Scientist: Which surface of the target does this nanobody cover? The target is a HicB family antitoxin from a type II toxin-antitoxin system of Gammaproteobacteria.

Target sequence: MFDPTEYNITIRKVIIDGESVFEATIKELPDVAEYADSYSEAYELAIDTIETAAAMFAQAGKPFPSPYKQEQDYCATPILGYT

Starting nanobody: QVQLQESGGGLVQAGGSLRLSCAGSGRYFRPLFMAWFRQAPGKEREFVSSISSILGSTVYRDSVKGRFTIARDNAANAVYLQMNSLKPEDTAVYYCAAGRREDYYDYWGQGTQVTVSS

Co-folded model of the target and the binder:
Amino acid sequence: MFDPTEYNITIRKVIIDGESVFEATIKELPDVAEYADSYSEAYELAIDTIETAAAMFAQAGKPFPSPYKQEQDYCATPILGYT
Amino acid sequence: QVQLQESGGGLVQAGGSLRLSCAGSGRYFRPLFMAWFRQAPGKEREFVSSISSILGSTVYRDSVKGRFTIARDNAANAVYLQMNSLKPEDTAVYYCAAGRREDYYDYWGQGTQVTVSS
């Protein structure tokens, strides 16, 4: 089941031409960046890009990248390392 | 405030060449598709060529294949159309378009006139 919300989207403020904007990048699609005036707009653009890219890969007969999964660390991380 | 600006149009004799350019002015705007359309007087606007940013896929109207070449510069947010072996039937106003969907464009330029004389 395809769910674009499972992809690794990073949103941060950046400066472009002296103005602060929100940049959304997608770990699984490293050639893509989206820019918007708000966090929520940047997120919606990233979701839209993931959906559009998936359709383009399907039309080209290419497998679309799966969301990267991060293994949870159940080792007791020493609390002392993060006061 | 995204704006598309075309340039490179003009008058040329049949068999000649022109290179159209289109630059986007919204620096944080990153379209997924950029395209060229054209409209001759009294006719409907018609698709000429498109290019995607994700796969670099190009599409051409059959009547321009082998004569026209579309290219893009994602860093400059720009698209180009190299038009070779021009014919009088290529006479039209050429529009740059950009959007996030194949076959659906949110932004349009004002157009540049291409006139091919016999």
């Amino acid at each position: 089941m395809f769910d674009p919300t499972e992809y690794n989207i990073t949103i941060r403020k950046v400066i472009i031409d002296g103005e602060s904007v929100f940049e959304a990048t997608i770990k699984e699609l490293p050639d893509v960046a989206e820019y918007a005036d708000s966090y929520s707009e940047a997120y919606e653009l990233a979701i839209d890009t993931i959906e559009t890219a998936a359709a383009m890969f399907a039309q080209a007969g290419k497998p679309f990248p799966s969301p990267y999964k991060q293994e949870q660390d159940y080792c007791a991380t020493p609390i002392l390392g993060y006061t | 405030q995204v704006q598309l600006q075309e340039s490179g149009g003009g008058l040329v004799q049949a068999g000649g060449s022109l290179r159209l350019s289109c630059a986007g002015s919204g620096r944080y705007f990153r379209p997924l598709f950029m395209a060229w359309f054209r409209q001759a007087p009294g006719k409907e606007r018609e698709f000429v060529s498109s290019i995607s940013s994700i796969l670099g896929s190009t599409v051409y109207r059959d009547s321009v294949k082998g004569r026209f070449t579309i290219a893009r510069d994602n860093a400059a947010n720009a698209v180009y159309l190299q038009m070779n072996s021009l014919k009088p039937e290529d006479t039209a106003v050429y529009y740059c378009a950009a959007g996030r969907r194949e076959d659906y464009y949110d932004y349009w330029g004002q157009g540049t006139q291409v006139t091919v004389s016999s």

Colleague: It covers one face of a helix and the neighboring strands and loops. The structures and binding effects we discuss are all computed, and none is measured. Numbering is sequential along each chain, with no antibody scheme.

The target's helix runs from acidic D48 past T49 and T52 to a nonpolar patch of A53, M56 and F57. The binder's CDR3 arginines, R100 and R101, meet the acidic end, L32 in CDR1 lies on the threonines, and I54 and L55 in CDR2 cover the patch. The binder's Y28 rests against the target's I16, V21 and Y35.

Scientist: Taking that as the working design, what does S to Q at position 52 in CDR2 do?

Colleague: It is predicted to be harmless, with no real gain. Serine only grazes the target's M56, while the longer glutamine lies against it. Elsewhere, the binder's Y28 and E102 gain hydrogen bonds to the target's D37 and Q59, and its I54 reaches the target's V32. The added contacts bring no clear advantage, so serine stays.

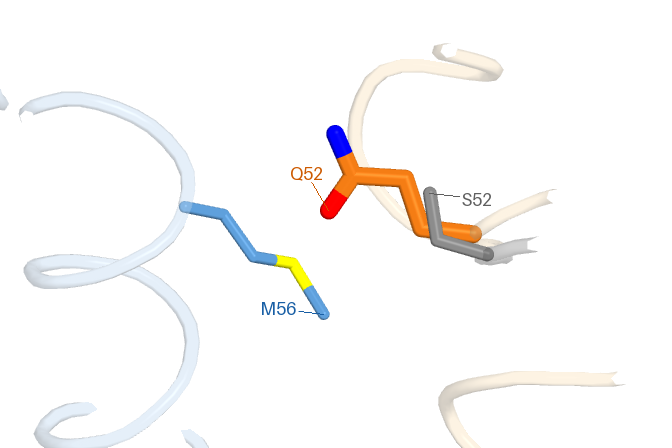
Position 52 changes from S to Q near the target's M56, with the old side chain gray, the new one orange and target residues blue. Throughout, dashed lines are the polar contacts of just the one model drawn; the text follows the consensus of the predictions, so the two can differ.

Scientist: What about L to T at position 32 together with I to Y at position 54?

Colleague: That candidate is predicted to bind worse. Originally the leucine lies on the target's T49 and T52, and the isoleucine on its A53 and M56. With both replaced, the binder has no reliable placement. Shrinking one nonpolar side chain while enlarging the other may spoil the fit along the helix, but neither edit can be singled out.

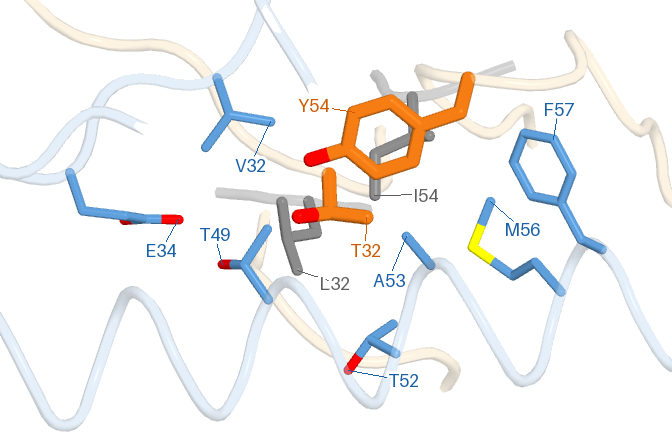
L to T at position 32 and I to Y at position 54, with target residues including T49, T52, A53 and M56.

Scientist: And the reverse, L to Y at position 32 with I to T at position 54?

Colleague: The calculation disfavors this pair too. The binder's position becomes uncertain, so I can't describe new contacts. Both arrangements put hydroxyl groups and different shapes where hydrocarbon side chains meet the helix, which could be the shared problem.

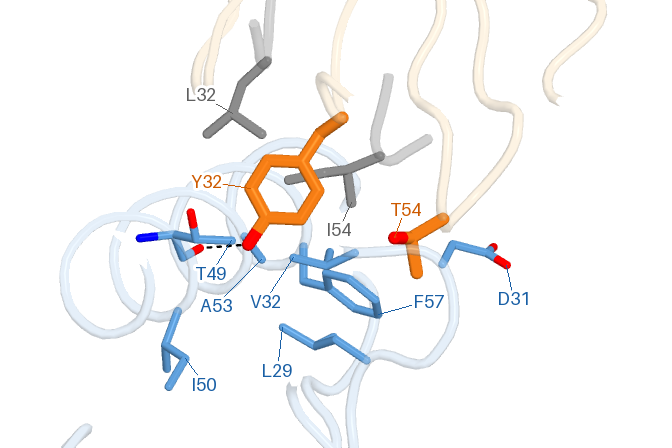
L to Y at position 32 and I to T at position 54, with target residues including V32, T49, A53 and F57.

Scientist: How does L to F at position 32 fare alone?

Colleague: Computed binding goes down, and no dependable pose emerges. This isolates position 32 and shows that being hydrophobic is not enough. I infer that leucine's branched shape fits over the target's T49 and T52 better than a broad, flat ring.

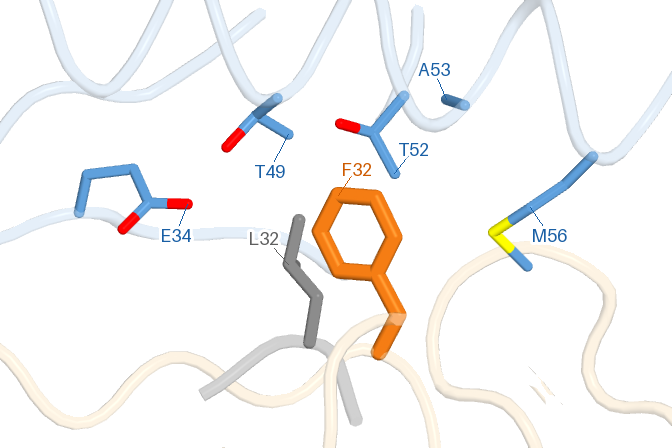
L to F at position 32, with the target's E34, T49, T52, A53 and M56.

Scientist: Suppose we combine Y to F at position 28 with L to R at position 32.

Colleague: The modelled interface deteriorates, leaving no trustworthy arrangement of the chains. Phenylalanine keeps the ring that lay against the target's I16, V21 and Y35, while arginine brings length and charge to the spot over its threonines. Losing leucine is a plausible cause, though the two edits aren't separated. The working design is still the starting one.

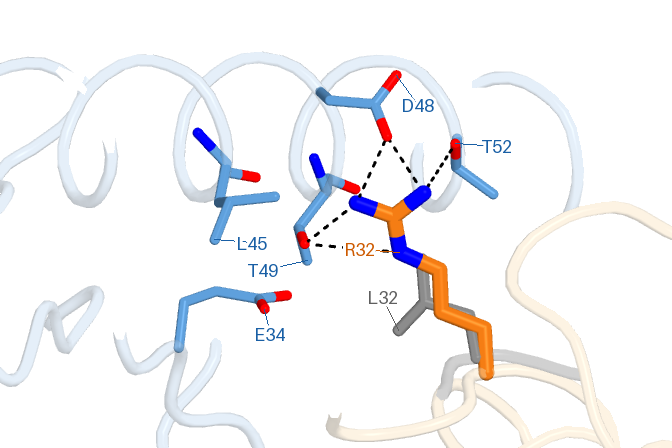
L to R at position 32, with the target's E34, L45, D48, T49 and T52.

Scientist: Over in CDR2, what happens with L to S at position 55?

Colleague: It is predicted to be harmful. Leucine covers the target's M56 and F57, and with serine the binder finds no convincing placement. A small polar side chain probably leaves too much of that greasy surface uncovered.

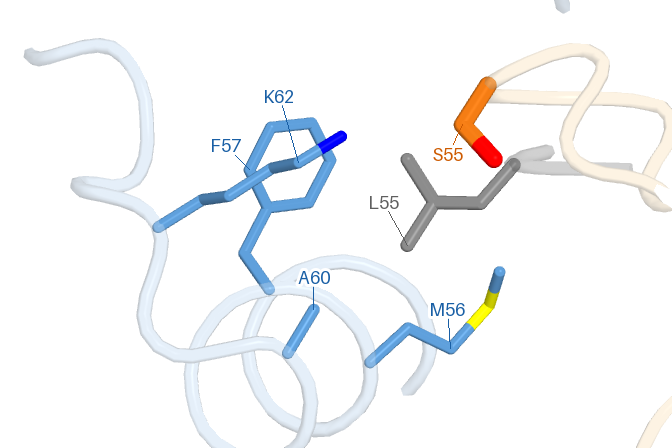
L to S at position 55, with the target's M56, F57, A60 and K62.

Scientist: Take S to A at position 52 with R to K at position 101.

Colleague: Computed binding is about level. Alanine sits more closely against the target's M56. The arginine made a salt bridge with the target's D48 and a hydrogen bond to its T52, whereas lysine just brushes D48. Retaining positive charge may soften that loss, or the edits may offset each other. Neither is carried forward.

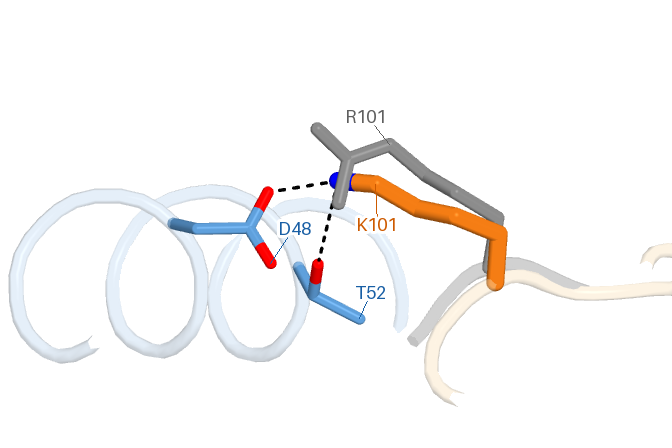
R to K at position 101, with the target's D48 and T52.

Scientist: What does E to D at position 102 in CDR3 do?

Colleague: The modelled interface is about as good as before. Glutamate has only a glancing contact with the target's Q59, and the shorter aspartate has no lasting contact at all. The position seems peripheral, and glutamate remains.

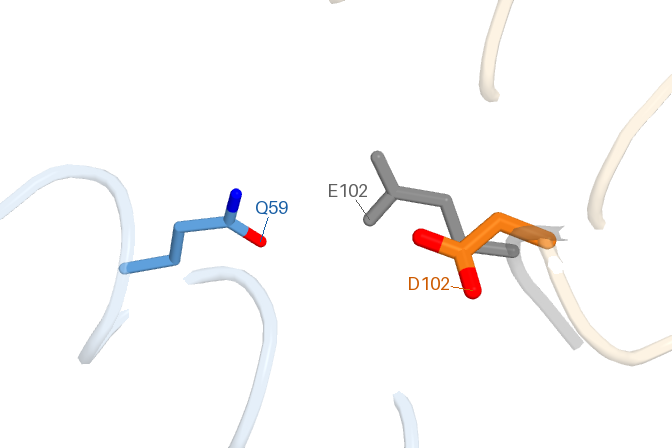
E to D at position 102, with the target's Q59.

Scientist: And R to W at position 30 in CDR1?

Colleague: That is predicted to be harmless, without being helpful. Both side chains lie against the target's Y35. Arginine's flat end and tryptophan's ring can each rest on an aromatic surface, which may make them interchangeable here. Arginine is kept.

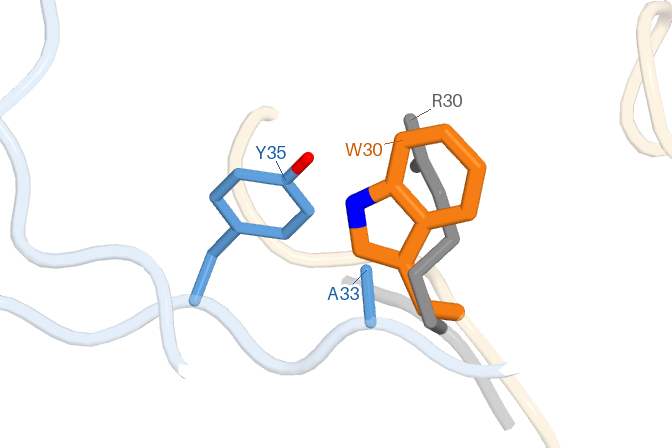
R to W at position 30, with the target's A33 and Y35.

Scientist: How about I to P at position 54?

Colleague: This candidate is predicted to bind far better. Proline keeps isoleucine's contacts with the target's A53 and M56 and adds V32 and F57. Its compact ring seems to nestle between the target's loop and helix, and its restricted backbone may also steady CDR2. The working design now carries P54.

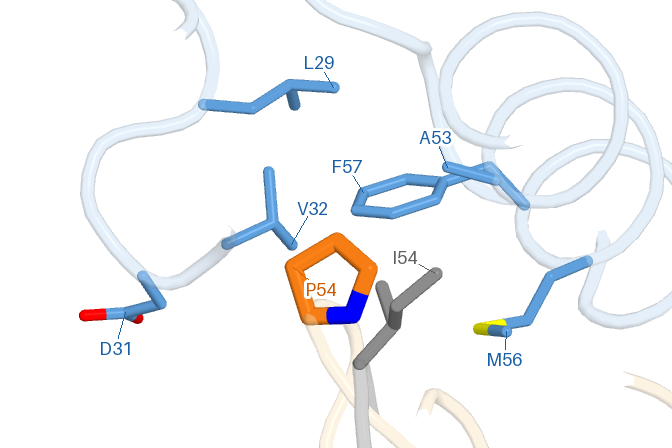
I to P at position 54, with target residues including V32, A53, M56 and F57.

Scientist: With proline in place, what does S to N at position 53 do?

Colleague: Computed binding goes up. Serine only skims the target's D31, V32 and M56, while asparagine makes a hydrogen bond to the backbone of D31. Its longer reach probably lets it secure the loop beside the proline's site. N53 joins the working design.

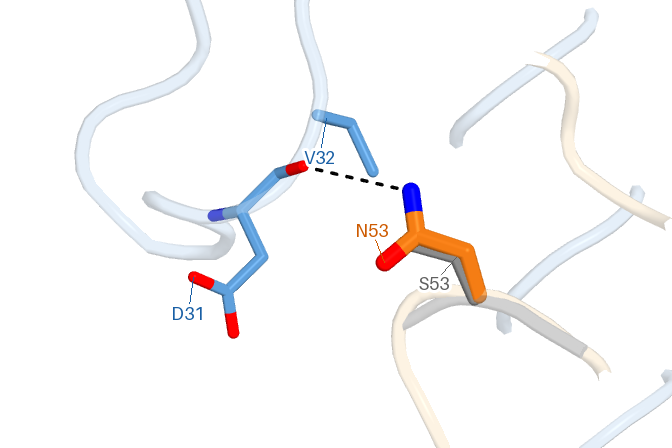
S to N at position 53, with the target's D31 and V32.

Scientist: What about S to A at position 52, by itself on this design?

Colleague: It is strongly disfavored by the calculation, and the contacts don't explain why. Serine now lies against the target's M56, and so does alanine. The binder's Y28 even gains a hydrogen bond to the target's D37, and its R30 gains contact with the target's Y35. Perhaps the hydroxyl supports the edited CDR2. Alanine was tolerated in the earlier pair, so its effect seems to depend on the surrounding sequence.

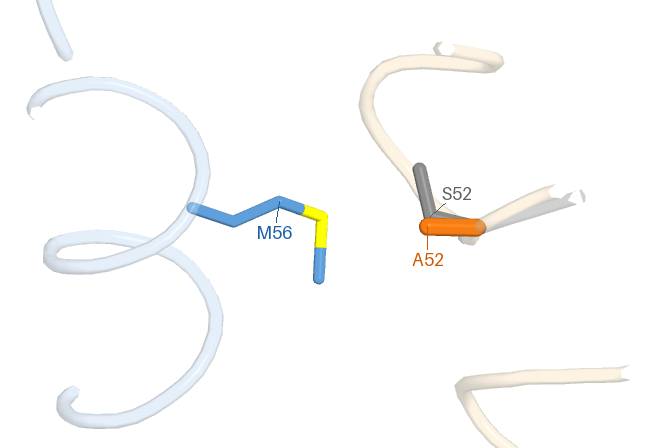
S to A at position 52, with the target's M56.

Scientist: And S to T at position 52?

Colleague: Predicted binding hardly moves. Threonine preserves both the contact with the target's M56 and the hydroxyl. That fits a role for the hydroxyl in this version of the loop without proving it. Serine stays.

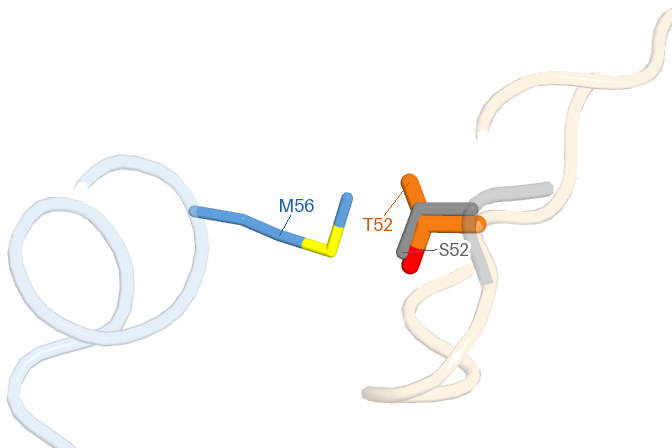
S to T at position 52, with the target's M56.

Scientist: How does N to R at position 53 compare?

Colleague: It is predicted to bind about equally well. Arginine keeps the hydrogen bond to the backbone of the target's D31, adds a salt bridge with that residue, and leans on D31 and V32. The cost of immobilizing a long side chain and stripping away its water may cancel those gains. The working design retains asparagine.

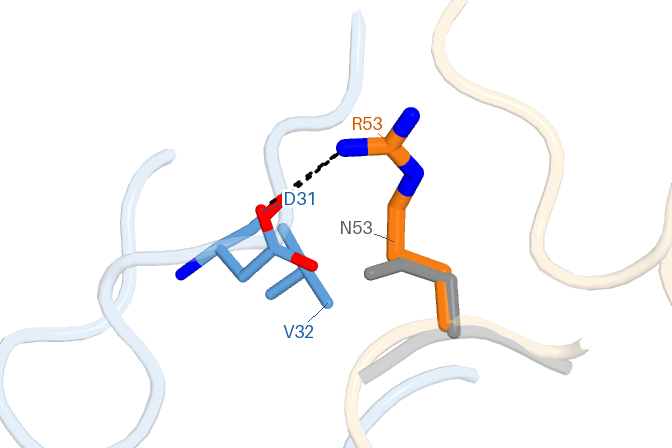
N to R at position 53, with the target's D31 and V32.

Scientist: Back in CDR3, what follows from R to H at position 101?

Colleague: The modelled interface deteriorates sharply. The salt bridge to the target's D48 and the hydrogen bond to its T52 both disappear, leaving only a faint touch on T52. Histidine is shorter and mostly uncharged at neutral pH, so it is probably a poor partner for D48. A new contact between the binder's L55 and the target's K62 doesn't compensate.

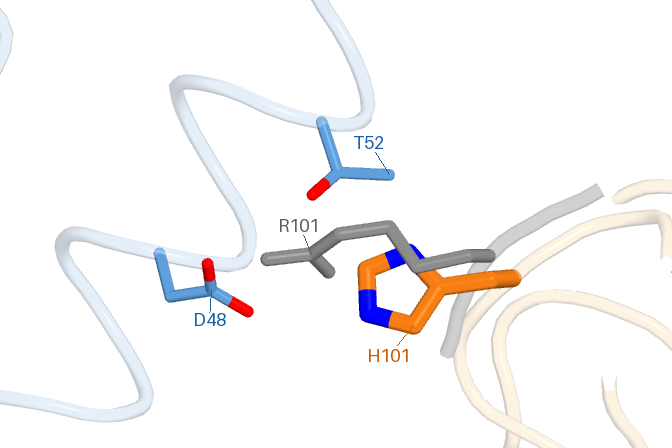
R to H at position 101, with the target's D48 and T52.

Scientist: What about L to W at position 55?

Colleague: Computed binding drops steeply, and the binder has no well-defined pose. Tryptophan may be too bulky for leucine's place on the target's M56 and F57. Since serine also fared poorly, the site appears to prefer a nonpolar side chain of moderate size.

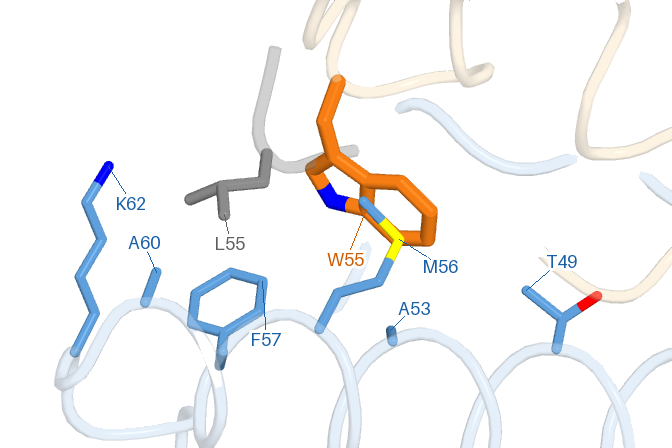
L to W at position 55, with target residues including M56, F57, A60 and K62.

Scientist: And R to Q at position 101?

Colleague: That is predicted to be very harmful. Glutamine can form hydrogen bonds, yet it holds neither D48 nor T52, nor anything else on the target. Together with the histidine result, this suggests that positive charge and reach matter. Lysine has both and was tolerated, although in an earlier design with another edit.

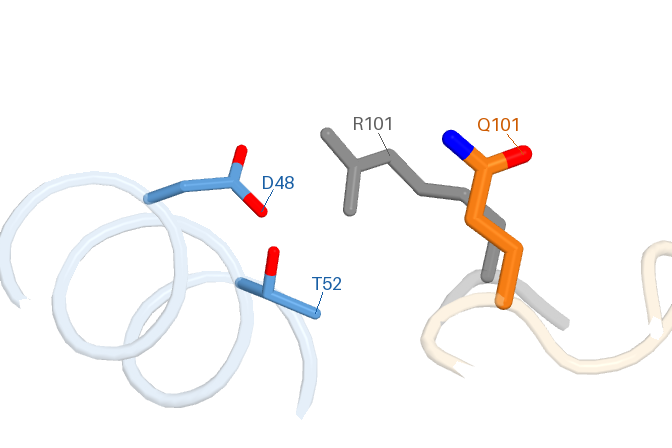
R to Q at position 101, with the target's D48 and T52.

Scientist: What happens with Y to M at position 28 plus N to H at position 53?

Colleague: The calculation favors this candidate, and it becomes the working design. Histidine keeps the hydrogen bond to the backbone of the target's D31 and also rests against that residue. Methionine gives up tyrosine's contacts with the target's I16 and Y35 and makes no stable ones itself. However, the binder's F29 now meets the target's A33 and Y35, and its R30 forms a salt bridge with D31. CDR1 seems to settle differently, but neither edit can take the credit alone.

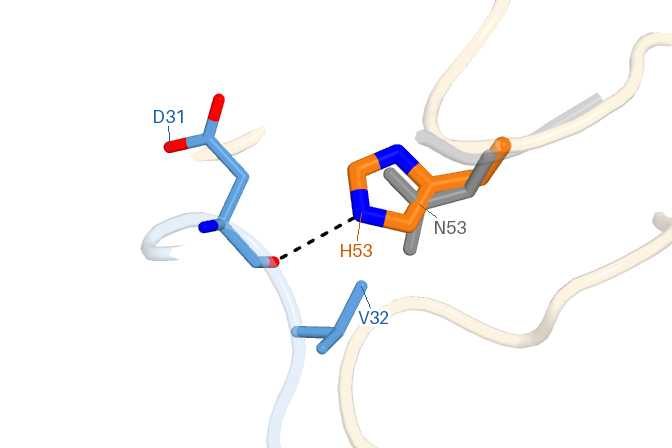
N to H at position 53, with the target's D31 and V32.

Scientist: Which design comes out best overall?

Colleague: That one, carrying M28, H53 and P54. It is predicted to bind far better than the start, and its interface is modelled with confidence.

Final nanobody: QVQLQESGGGLVQAGGSLRLSCAGSGRMFRPLFMAWFRQAPGKEREFVSSISHPLGSTVYRDSVKGRFTIARDNAANAVYLQMNSLKPEDTAVYYCAAGRREDYYDYWGQGTQVTVSS

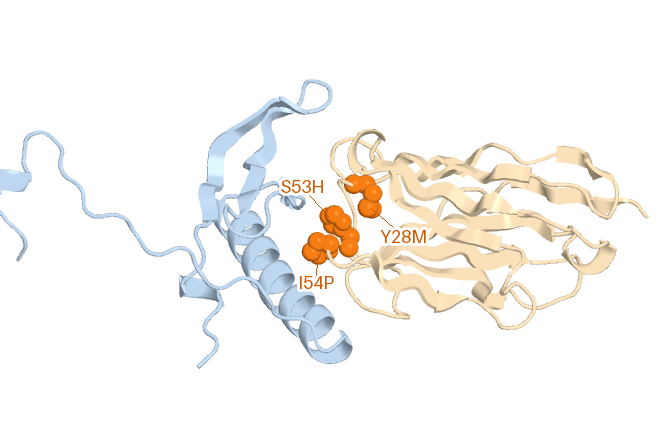
The whole final complex, with the target pale blue, the binder pale orange and side chains that differ from the start as orange spheres.

Scientist: So what does this target want from a binder?

Colleague: The predictions favor close-fitting nonpolar side chains along the helix: leucine at binder position 32 over the target's T49 and T52, proline at 54 against its V32, A53 and F57, and leucine at 55 on its M56 and F57. They favor a hydrogen-bonding side chain at 53 that reaches the backbone of the target's D31, serine or threonine at 52 in the edited loop, and a long, positive side chain at 101 for the target's D48.

The binder's R100 forms salt bridges with the target's E34 and D48, and its F29 and F33 cover the target's Y35 and M56 respectively, though none of these was varied. Binder positions 30 and 102 look more forgiving. The predictions argue against aromatic bulk at 32 or 55, serine at 55, uncharged replacements at 101, and alanine at 52 beside N53 and P54.